# Substitutions at a nanobody interface with NatC

The target was the N-terminal methionine N(alpha)-acetyltransferase NatC from Pleosporineae, in a sequence that may represent one domain of the protein. The site spanned helices, strands and loops, and mixed tyrosines and other hydrophobic residues with charged ones.

Target sequence: MADSNHGGGAAKEAVELSYVQYEGTQEEQYLPSIRQLIGKDLSEPYSIYVYRYFLYQWGDLCFMTLDKDDNLIGVIISKLEPHRSGTYRGYIAMLAVQESYRGKGIASKLVSMAIDAMAARNADEVVLETEITNTASLKLYERLGFLRSKKLHRYYLNGNAAYRLILYLKEGTALKRPEGGHMHDMGMGMSDMQCVDEAGLIL

Starting nanobody (VHH, 116 residues): EVQLVESGGGLVQPGRSLTLSCAASGFTFSFIFMGWYRQAPGKQRELVAAIVDTGLIYADSVKGRFTISRDNAKNSIYLQMNSLRPEDTALYYCAAESIILDRSYWGQGTQVTVSS

All structures and binding effects described here were predicted by computation rather than measured in a laboratory. Residues are numbered sequentially along each chain, not by an antibody scheme.

In the starting model, the binder's first complementarity-determining region (CDR1) lay against target Ser47, Val50, Phe54 and Arg154. CDR2 covered Tyr49, Val50 and Tyr53, while CDR3 reached Leu42, Tyr46, Ala93, Met94 and Glu129. Each design was made from the running best, initially the starting nanobody, and compared with it. All substitutions were in the binder.

## F29R and D53R

F29R and D53R were assessed together, and the predicted verdict was a large loss. No reliable complex emerged. Binder Phe29 had rested against target Arg154, while Asp53 had made a hydrogen bond to target Tyr53 and a salt bridge to Lys79. Each arginine would face a positive charge, so repulsion was plausible at either position.

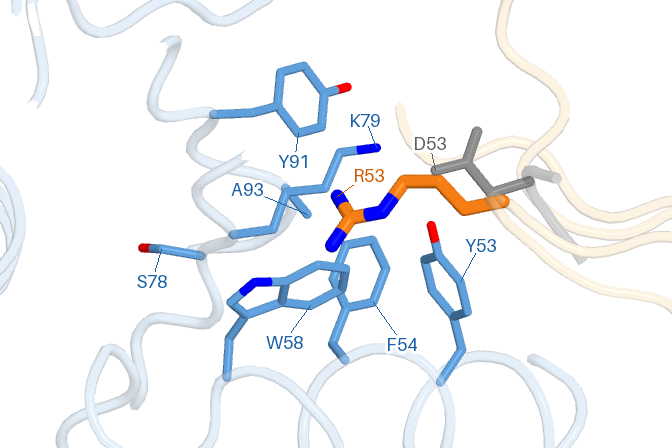
D53R overlaid on the earlier pose near target Tyr53 and Lys79, with the old side chain gray, the new one orange and target residues blue. The close-ups each come from a single predicted structure, whose polar contacts are dashed; the discussion ignores those that don't recur across predictions.

## T28S, I57K and E97K

The T28S, I57K and E97K variant was dropped, as it was predicted to bind far worse. Its position on the target was uncertain. Binder Thr28 had been peripheral, but Ile57 had contacted target Tyr49, and Glu97 had hydrogen-bonded to the backbone of target Ser47. Lysine cannot replace a carboxylate as an acceptor, which may have contributed.

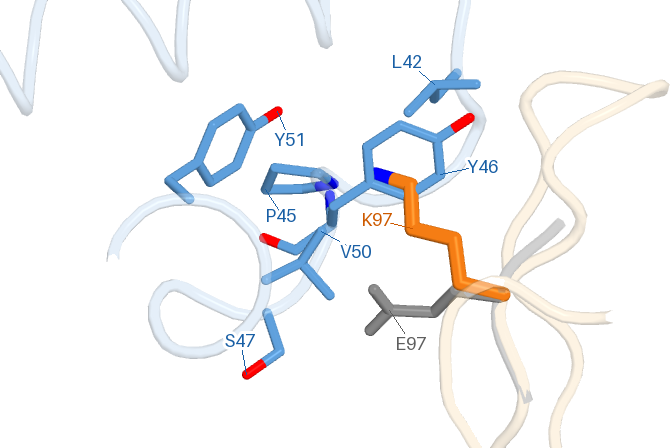
E97K overlaid on the earlier pose near target Tyr46, Ser47 and Val50.

## I99L and I100S

Introducing I99L and I100S produced a steep decline in predicted binding and no dependable pose. Binder Ile99 had sat against target Tyr46, Ala93 and Met94, and Ile100 against target Glu129. Serine would offer much less packing surface, although its effect could not be separated from that of the leucine.

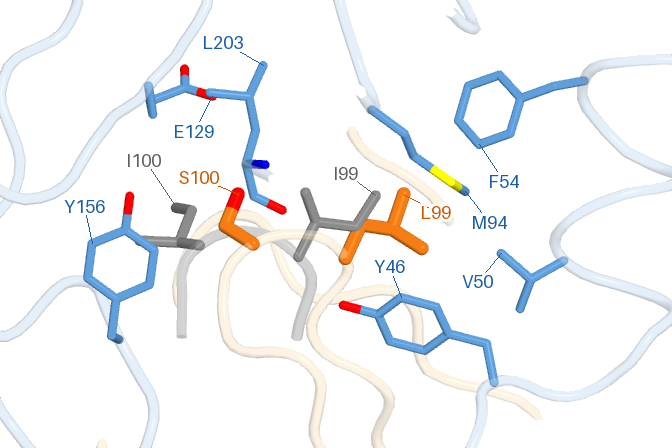
I99L and I100S with target Tyr46, Met94 and Glu129.

## V52L and L101N

Relative to the running best, V52L with L101N greatly reduced predicted binding, leaving the complex unresolved. Binder Val52 had touched target Val50 and Tyr53, whereas Leu101 had no consistent partner. Leucine, which branches farther from the backbone than valine, may have fitted poorly against this helix.

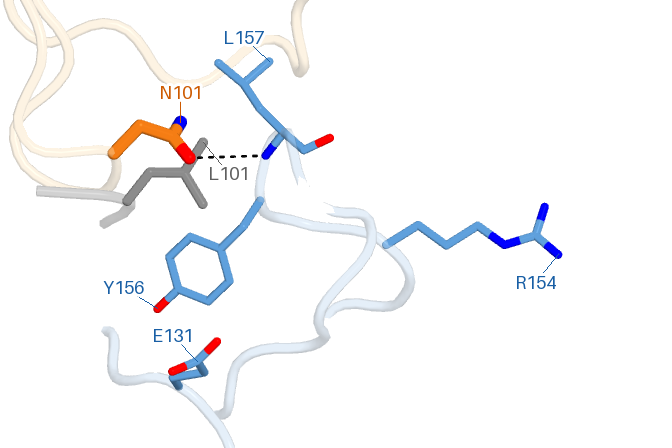
L101N with target Glu131, Arg154, Tyr156 and Leu157.

## F29W and I32W

Were F29W and I32W adopted, the target would be expected to be held far more weakly. The binder could not be placed with confidence. Its Phe29 had adjoined target Arg154, and its Ile32 target Val50 and Phe54. Either location may have lacked room for an indole ring.

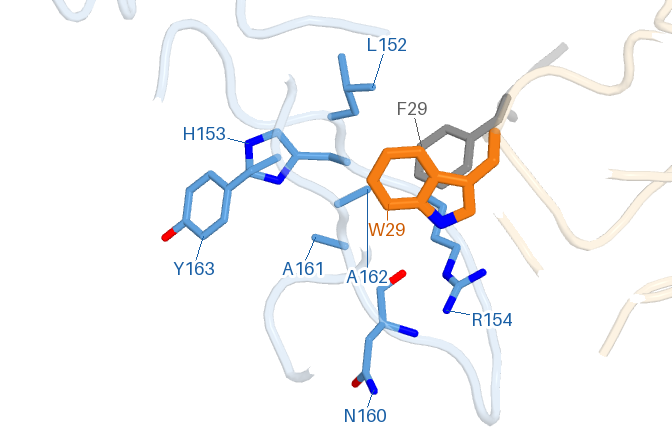
F29W overlaid on the earlier pose near target Leu152, Arg154 and Ala162.

## D102A and R103Y

D102A with R103Y was predicted to be detrimental relative to the running best, and gave no trustworthy pose. Binder Asp102 had contacted target Leu42 and hydrogen-bonded to Tyr46, while Arg103 had only grazed both. Alanine's side chain cannot make that bond, one possible source of the loss.

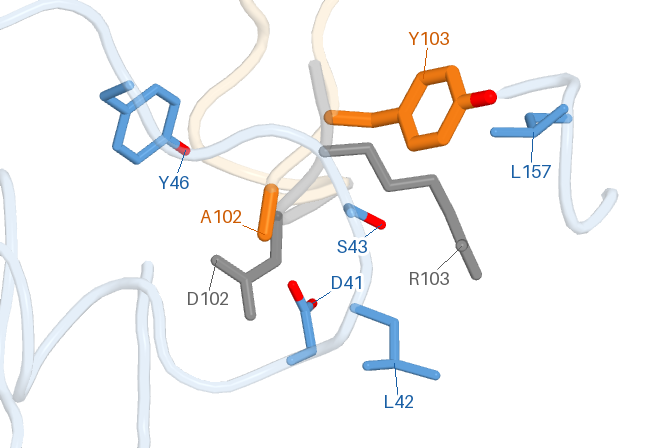
D102A and R103Y with target Asp41, Leu42 and Tyr46.

## V52F and I100L

For V52F with I100L, the computed verdict was a large loss. No credible arrangement showed what became of the contacts of binder Val52 with target Val50 and Tyr53, or of Ile100 with target Glu129. A phenyl ring may have crowded the helix, but neither substitution was tested alone.

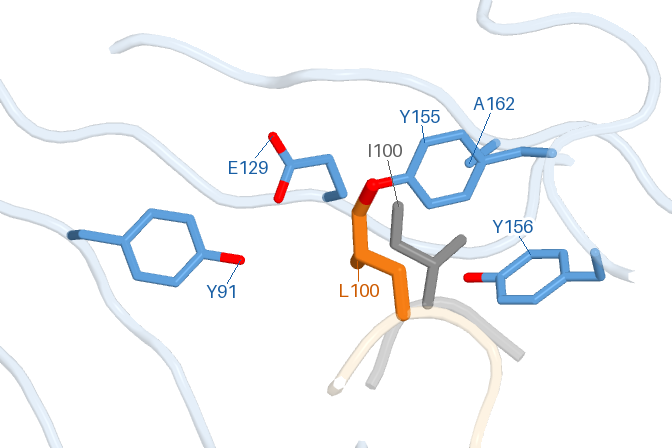
I100L with target Glu129, Tyr156 and Ala162.

## G26D, V52L and R103L

The G26D, V52L and R103L variant was set aside, with far weaker predicted binding and no settled pose. Binder Gly26 had lacked a stable contact, and Arg103 had been marginal. Only Val52 had been firmly engaged, and this second loss involving V52L raised suspicion of that substitution without isolating it.

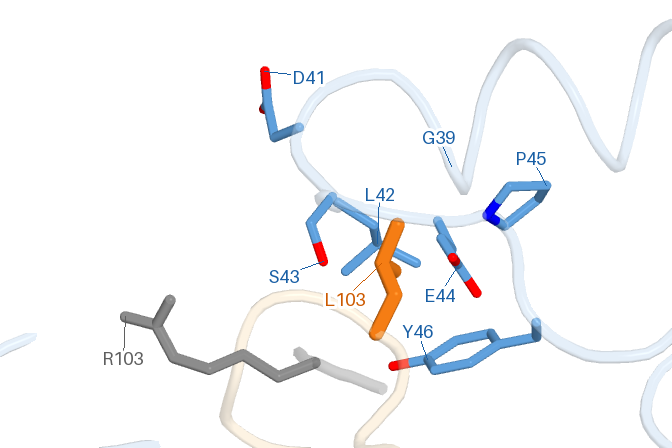
R103L overlaid on the earlier pose near target Leu42, Glu44 and Tyr46.

## I99L, I100L and D102R

Introducing I99L, I100L and D102R improved predicted binding, and this design became the running best. Both leucines kept their predecessors' contacts, with Leu99 adding target Phe54 and Leu100 adding target Ala162. Binder Arg102 still met target Leu42 but lacked the hydrogen bond to Tyr46.

The pose shifted, bringing binder Ile32, Phe33 and Glu97 against target Tyr53, Tyr49 and Val50, respectively, while Trp106 lost its hydrogen bond to target Glu44. Broader packing may have outweighed the lost bonds. Both leucines had appeared in rejected designs, showing how little a combined loss establishes about each component.

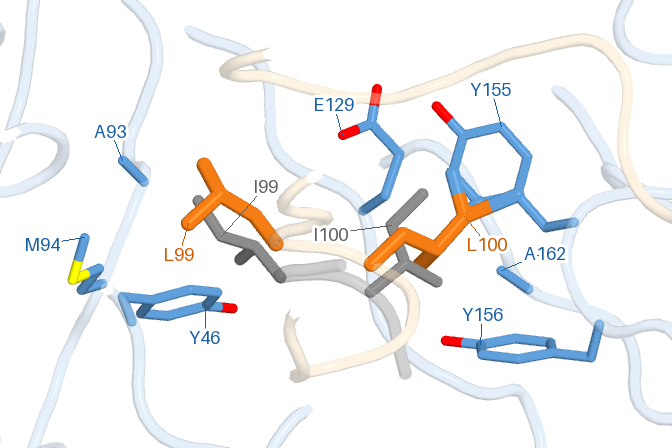
I99L and I100L with target Tyr46, Met94, Glu129 and Ala162.

## L99W and R103V

The predicted effect of L99W with R103V was to reduce binding sharply, and no reliable complex was obtained. Binder Leu99 had fitted among target Tyr46, Phe54, Ala93 and Met94, a space possibly too small for tryptophan. Valine might also have fallen short of target Glu44, which binder Arg103 contacted in the running best.

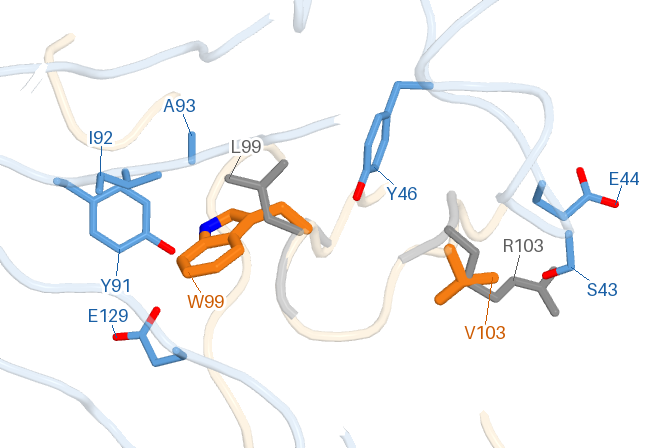
L99W and R103V overlaid on the earlier pose near target Glu44, Tyr46 and Ala93.

## R102N

With R102N adopted, the target would be held more weakly, according to the prediction, so arginine was retained. Binder Arg102 had leaned on target Leu42, whereas asparagine only brushed Leu42, Glu44 and Tyr46. The pose moved, and binder Glu97 lost its packing against target Tyr46. Arginine's length or charge therefore appeared useful here.

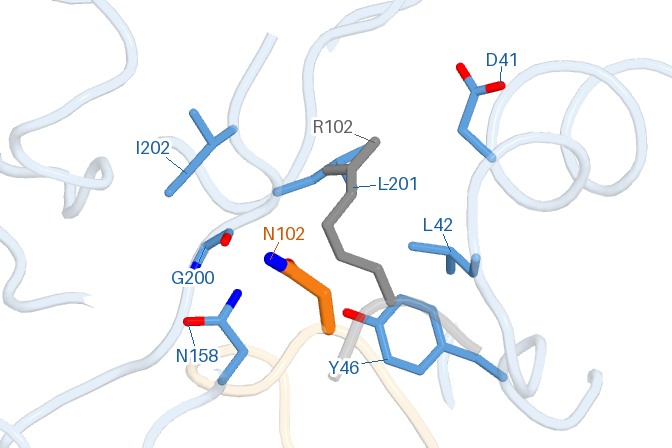
R102N with target Asp41, Leu42 and Tyr46.

## E97Q and S98P

E97Q with S98P was predicted to be highly detrimental, and the resulting pose was uncertain. Binder Glu97 had lain against target Tyr46, Ser47 and Val50, hydrogen-bonding to both the backbone and side chain of Ser47. The backbone of binder Ser98 had bonded to target Tyr46. Neutral glutamine may have been a weaker acceptor, and proline, which restricts the backbone and lacks an amide hydrogen, may have distorted the loop.

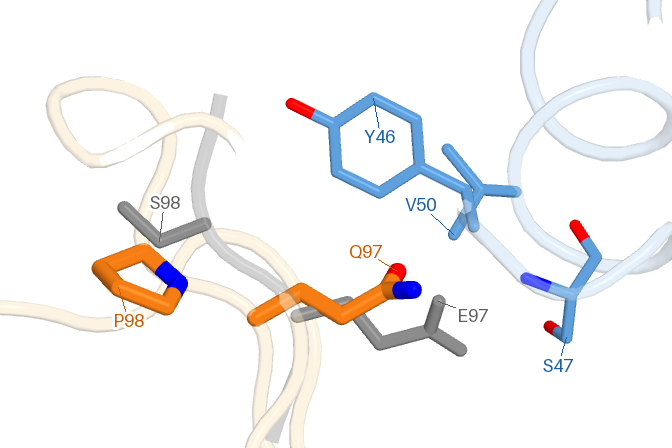
E97Q and S98P overlaid on the earlier pose near target Tyr46, Ser47 and Val50.

## V52I

For V52I, the predicted verdict was a large gain, giving a new running best. In the preceding best, binder Val52 had reached only target Tyr53; isoleucine reached Val50 as well. The accompanying shift separated binder Ile32 from target Phe54 and binder Arg103 from target Glu44. Isoleucine adds a carbon while keeping valine's beta branch, so it probably filled space in a way that leucine and phenylalanine may not have.

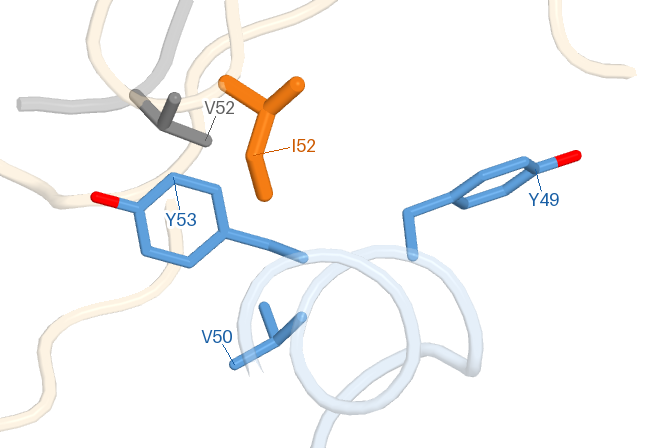
V52I with target Tyr49, Val50 and Tyr53.

## F29M and L99V

The F29M and L99V variant was discarded, being predicted to bind far worse. Binder Phe29 had by then come to rest on target Tyr155, but methionine found no consistent partner. Binder Val99 kept target Phe54 and picked up Ala93, yet lost Tyr46. Either loss of contact with a tyrosine ring could have weakened the interface.

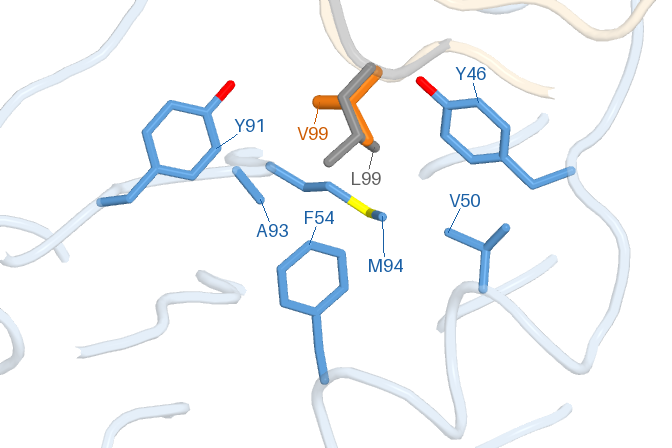
L99V with target Tyr46, Phe54 and Ala93.

## S30D and S104V

Introducing S30D and S104V brought an improvement in predicted binding, and both were carried forward. Binder Ser30 had made no stable contact, and aspartate merely grazed target Tyr155. At position 104, valine exchanged serine's hydrogen bond to the backbone of target Pro45 for packing against Glu44 and Tyr46. The pose also shifted, letting binder Ile52 reach target Tyr49. Added nonpolar contact was a plausible explanation, though neither substitution was isolated.

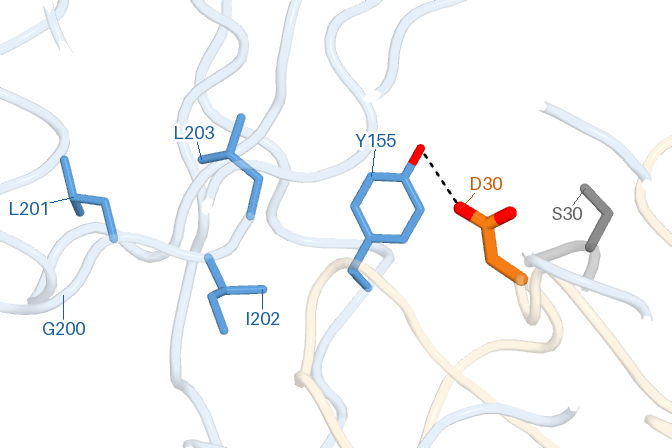
S30D with target Tyr155, Gly200 and Leu201.

## L100G and V104T

Relative to the running best, L100G with V104T severely reduced predicted binding. Binder Leu100 had nestled among target Glu129, Thr130, Tyr155, Tyr156 and Ala162, whereas glycine only skimmed Tyr156. Binder Thr104 restored the bond to target Pro45 but gave up valine's packing. A new contact between binder Tyr105 and target Leu157 in the shifted pose apparently did not compensate, and glycine may also have loosened CDR3.

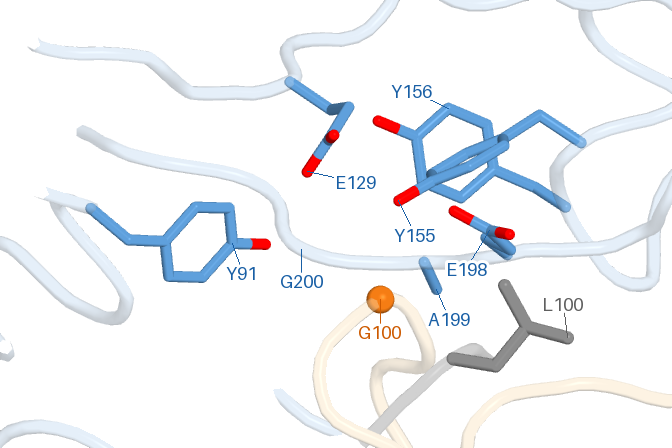
L100G with target Glu129, Tyr155 and Tyr156.

## D30S and G55T

With D30S and G55T adopted, the target was expected to be held more tightly, and this design became the running best. In place of aspartate's glancing contact, the restored binder Ser30 hydrogen-bonded to the backbone of target Val196. Binder Thr55 met target Tyr53, where glycine had offered no steady contact. Elsewhere, binder Phe29 gained target Leu152, while Glu97 lost its bond to the side chain of target Ser47. Either substitution, or both, could have accounted for the gain.

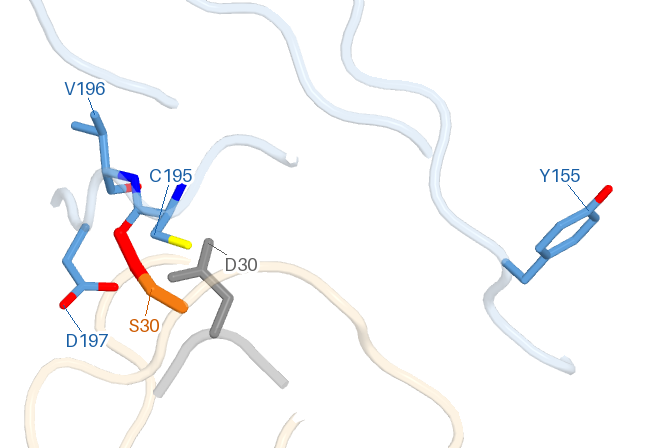
D30S with target Tyr155 and Val196.

## F29I and L99S

F29I with L99S was predicted to be strongly detrimental relative to the running best. Binder Phe29 had contacted target Leu152 and Tyr156, but isoleucine engaged nothing consistently. Binder Ser99 made a backbone hydrogen bond to target Tyr46, which probably could not replace leucine's packing against Tyr46, Phe54 and Met94.

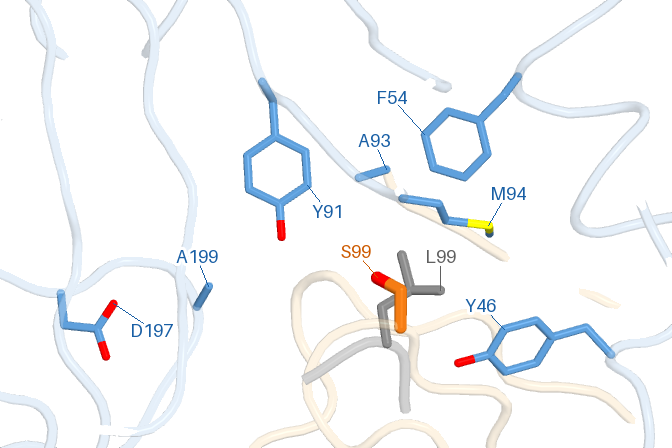
L99S with target Tyr46, Phe54 and Met94.

## The overall best and what the predictions favored

The overall best was the design obtained with D30S and G55T. It differed from the start by V52I, G55T, I99L, I100L, D102R and S104V, had a confidently modelled interface, and was predicted to bind far better.

Final sequence: EVQLVESGGGLVQPGRSLTLSCAASGFTFSFIFMGWYRQAPGKQRELVAAIIDTTLIYADSVKGRFTISRDNAKNSIYLQMNSLRPEDTALYYCAAESLLLRRVYWGQGTQVTVSS

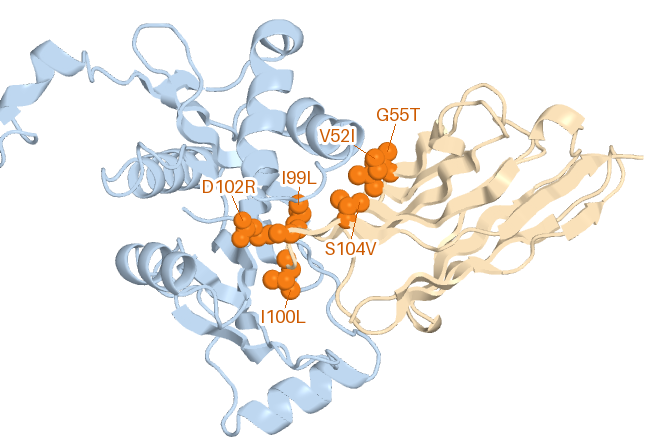
The final complex, with the target pale blue, the binder pale orange and side chains that differ from the start shown as orange spheres.

The predictions favored close hydrophobic coverage of the target helix bearing Tyr49, Val50, Tyr53 and Phe54, supplied by binder Ile32, Phe33, Leu47, Ile52, Thr55 and Ile57. Isoleucine at 52 had the clearest individual support. In CDR3 they favored leucine at 99 against target Tyr46, Phe54 and Met94, leucine at 100 against Glu129, Thr130 and Ala162, and valine at 104 beside Glu44 and Tyr46. Arginine was preferred to asparagine at 102, and formed a salt bridge with target Asp41 in the final model.

Every running best also kept phenylalanine at 29 and two acidic side chains, Asp53 near target Lys79 and Glu97 at the backbone of target Ser47. The predictions disfavored designs that reversed those charges, replaced Phe29, shortened the side chains at 99 or 100, or placed tryptophan at 32 or 99, leucine or phenylalanine at 52, or proline at 98. Because those losses came from combined substitutions, each remained a caution rather than an isolated effect.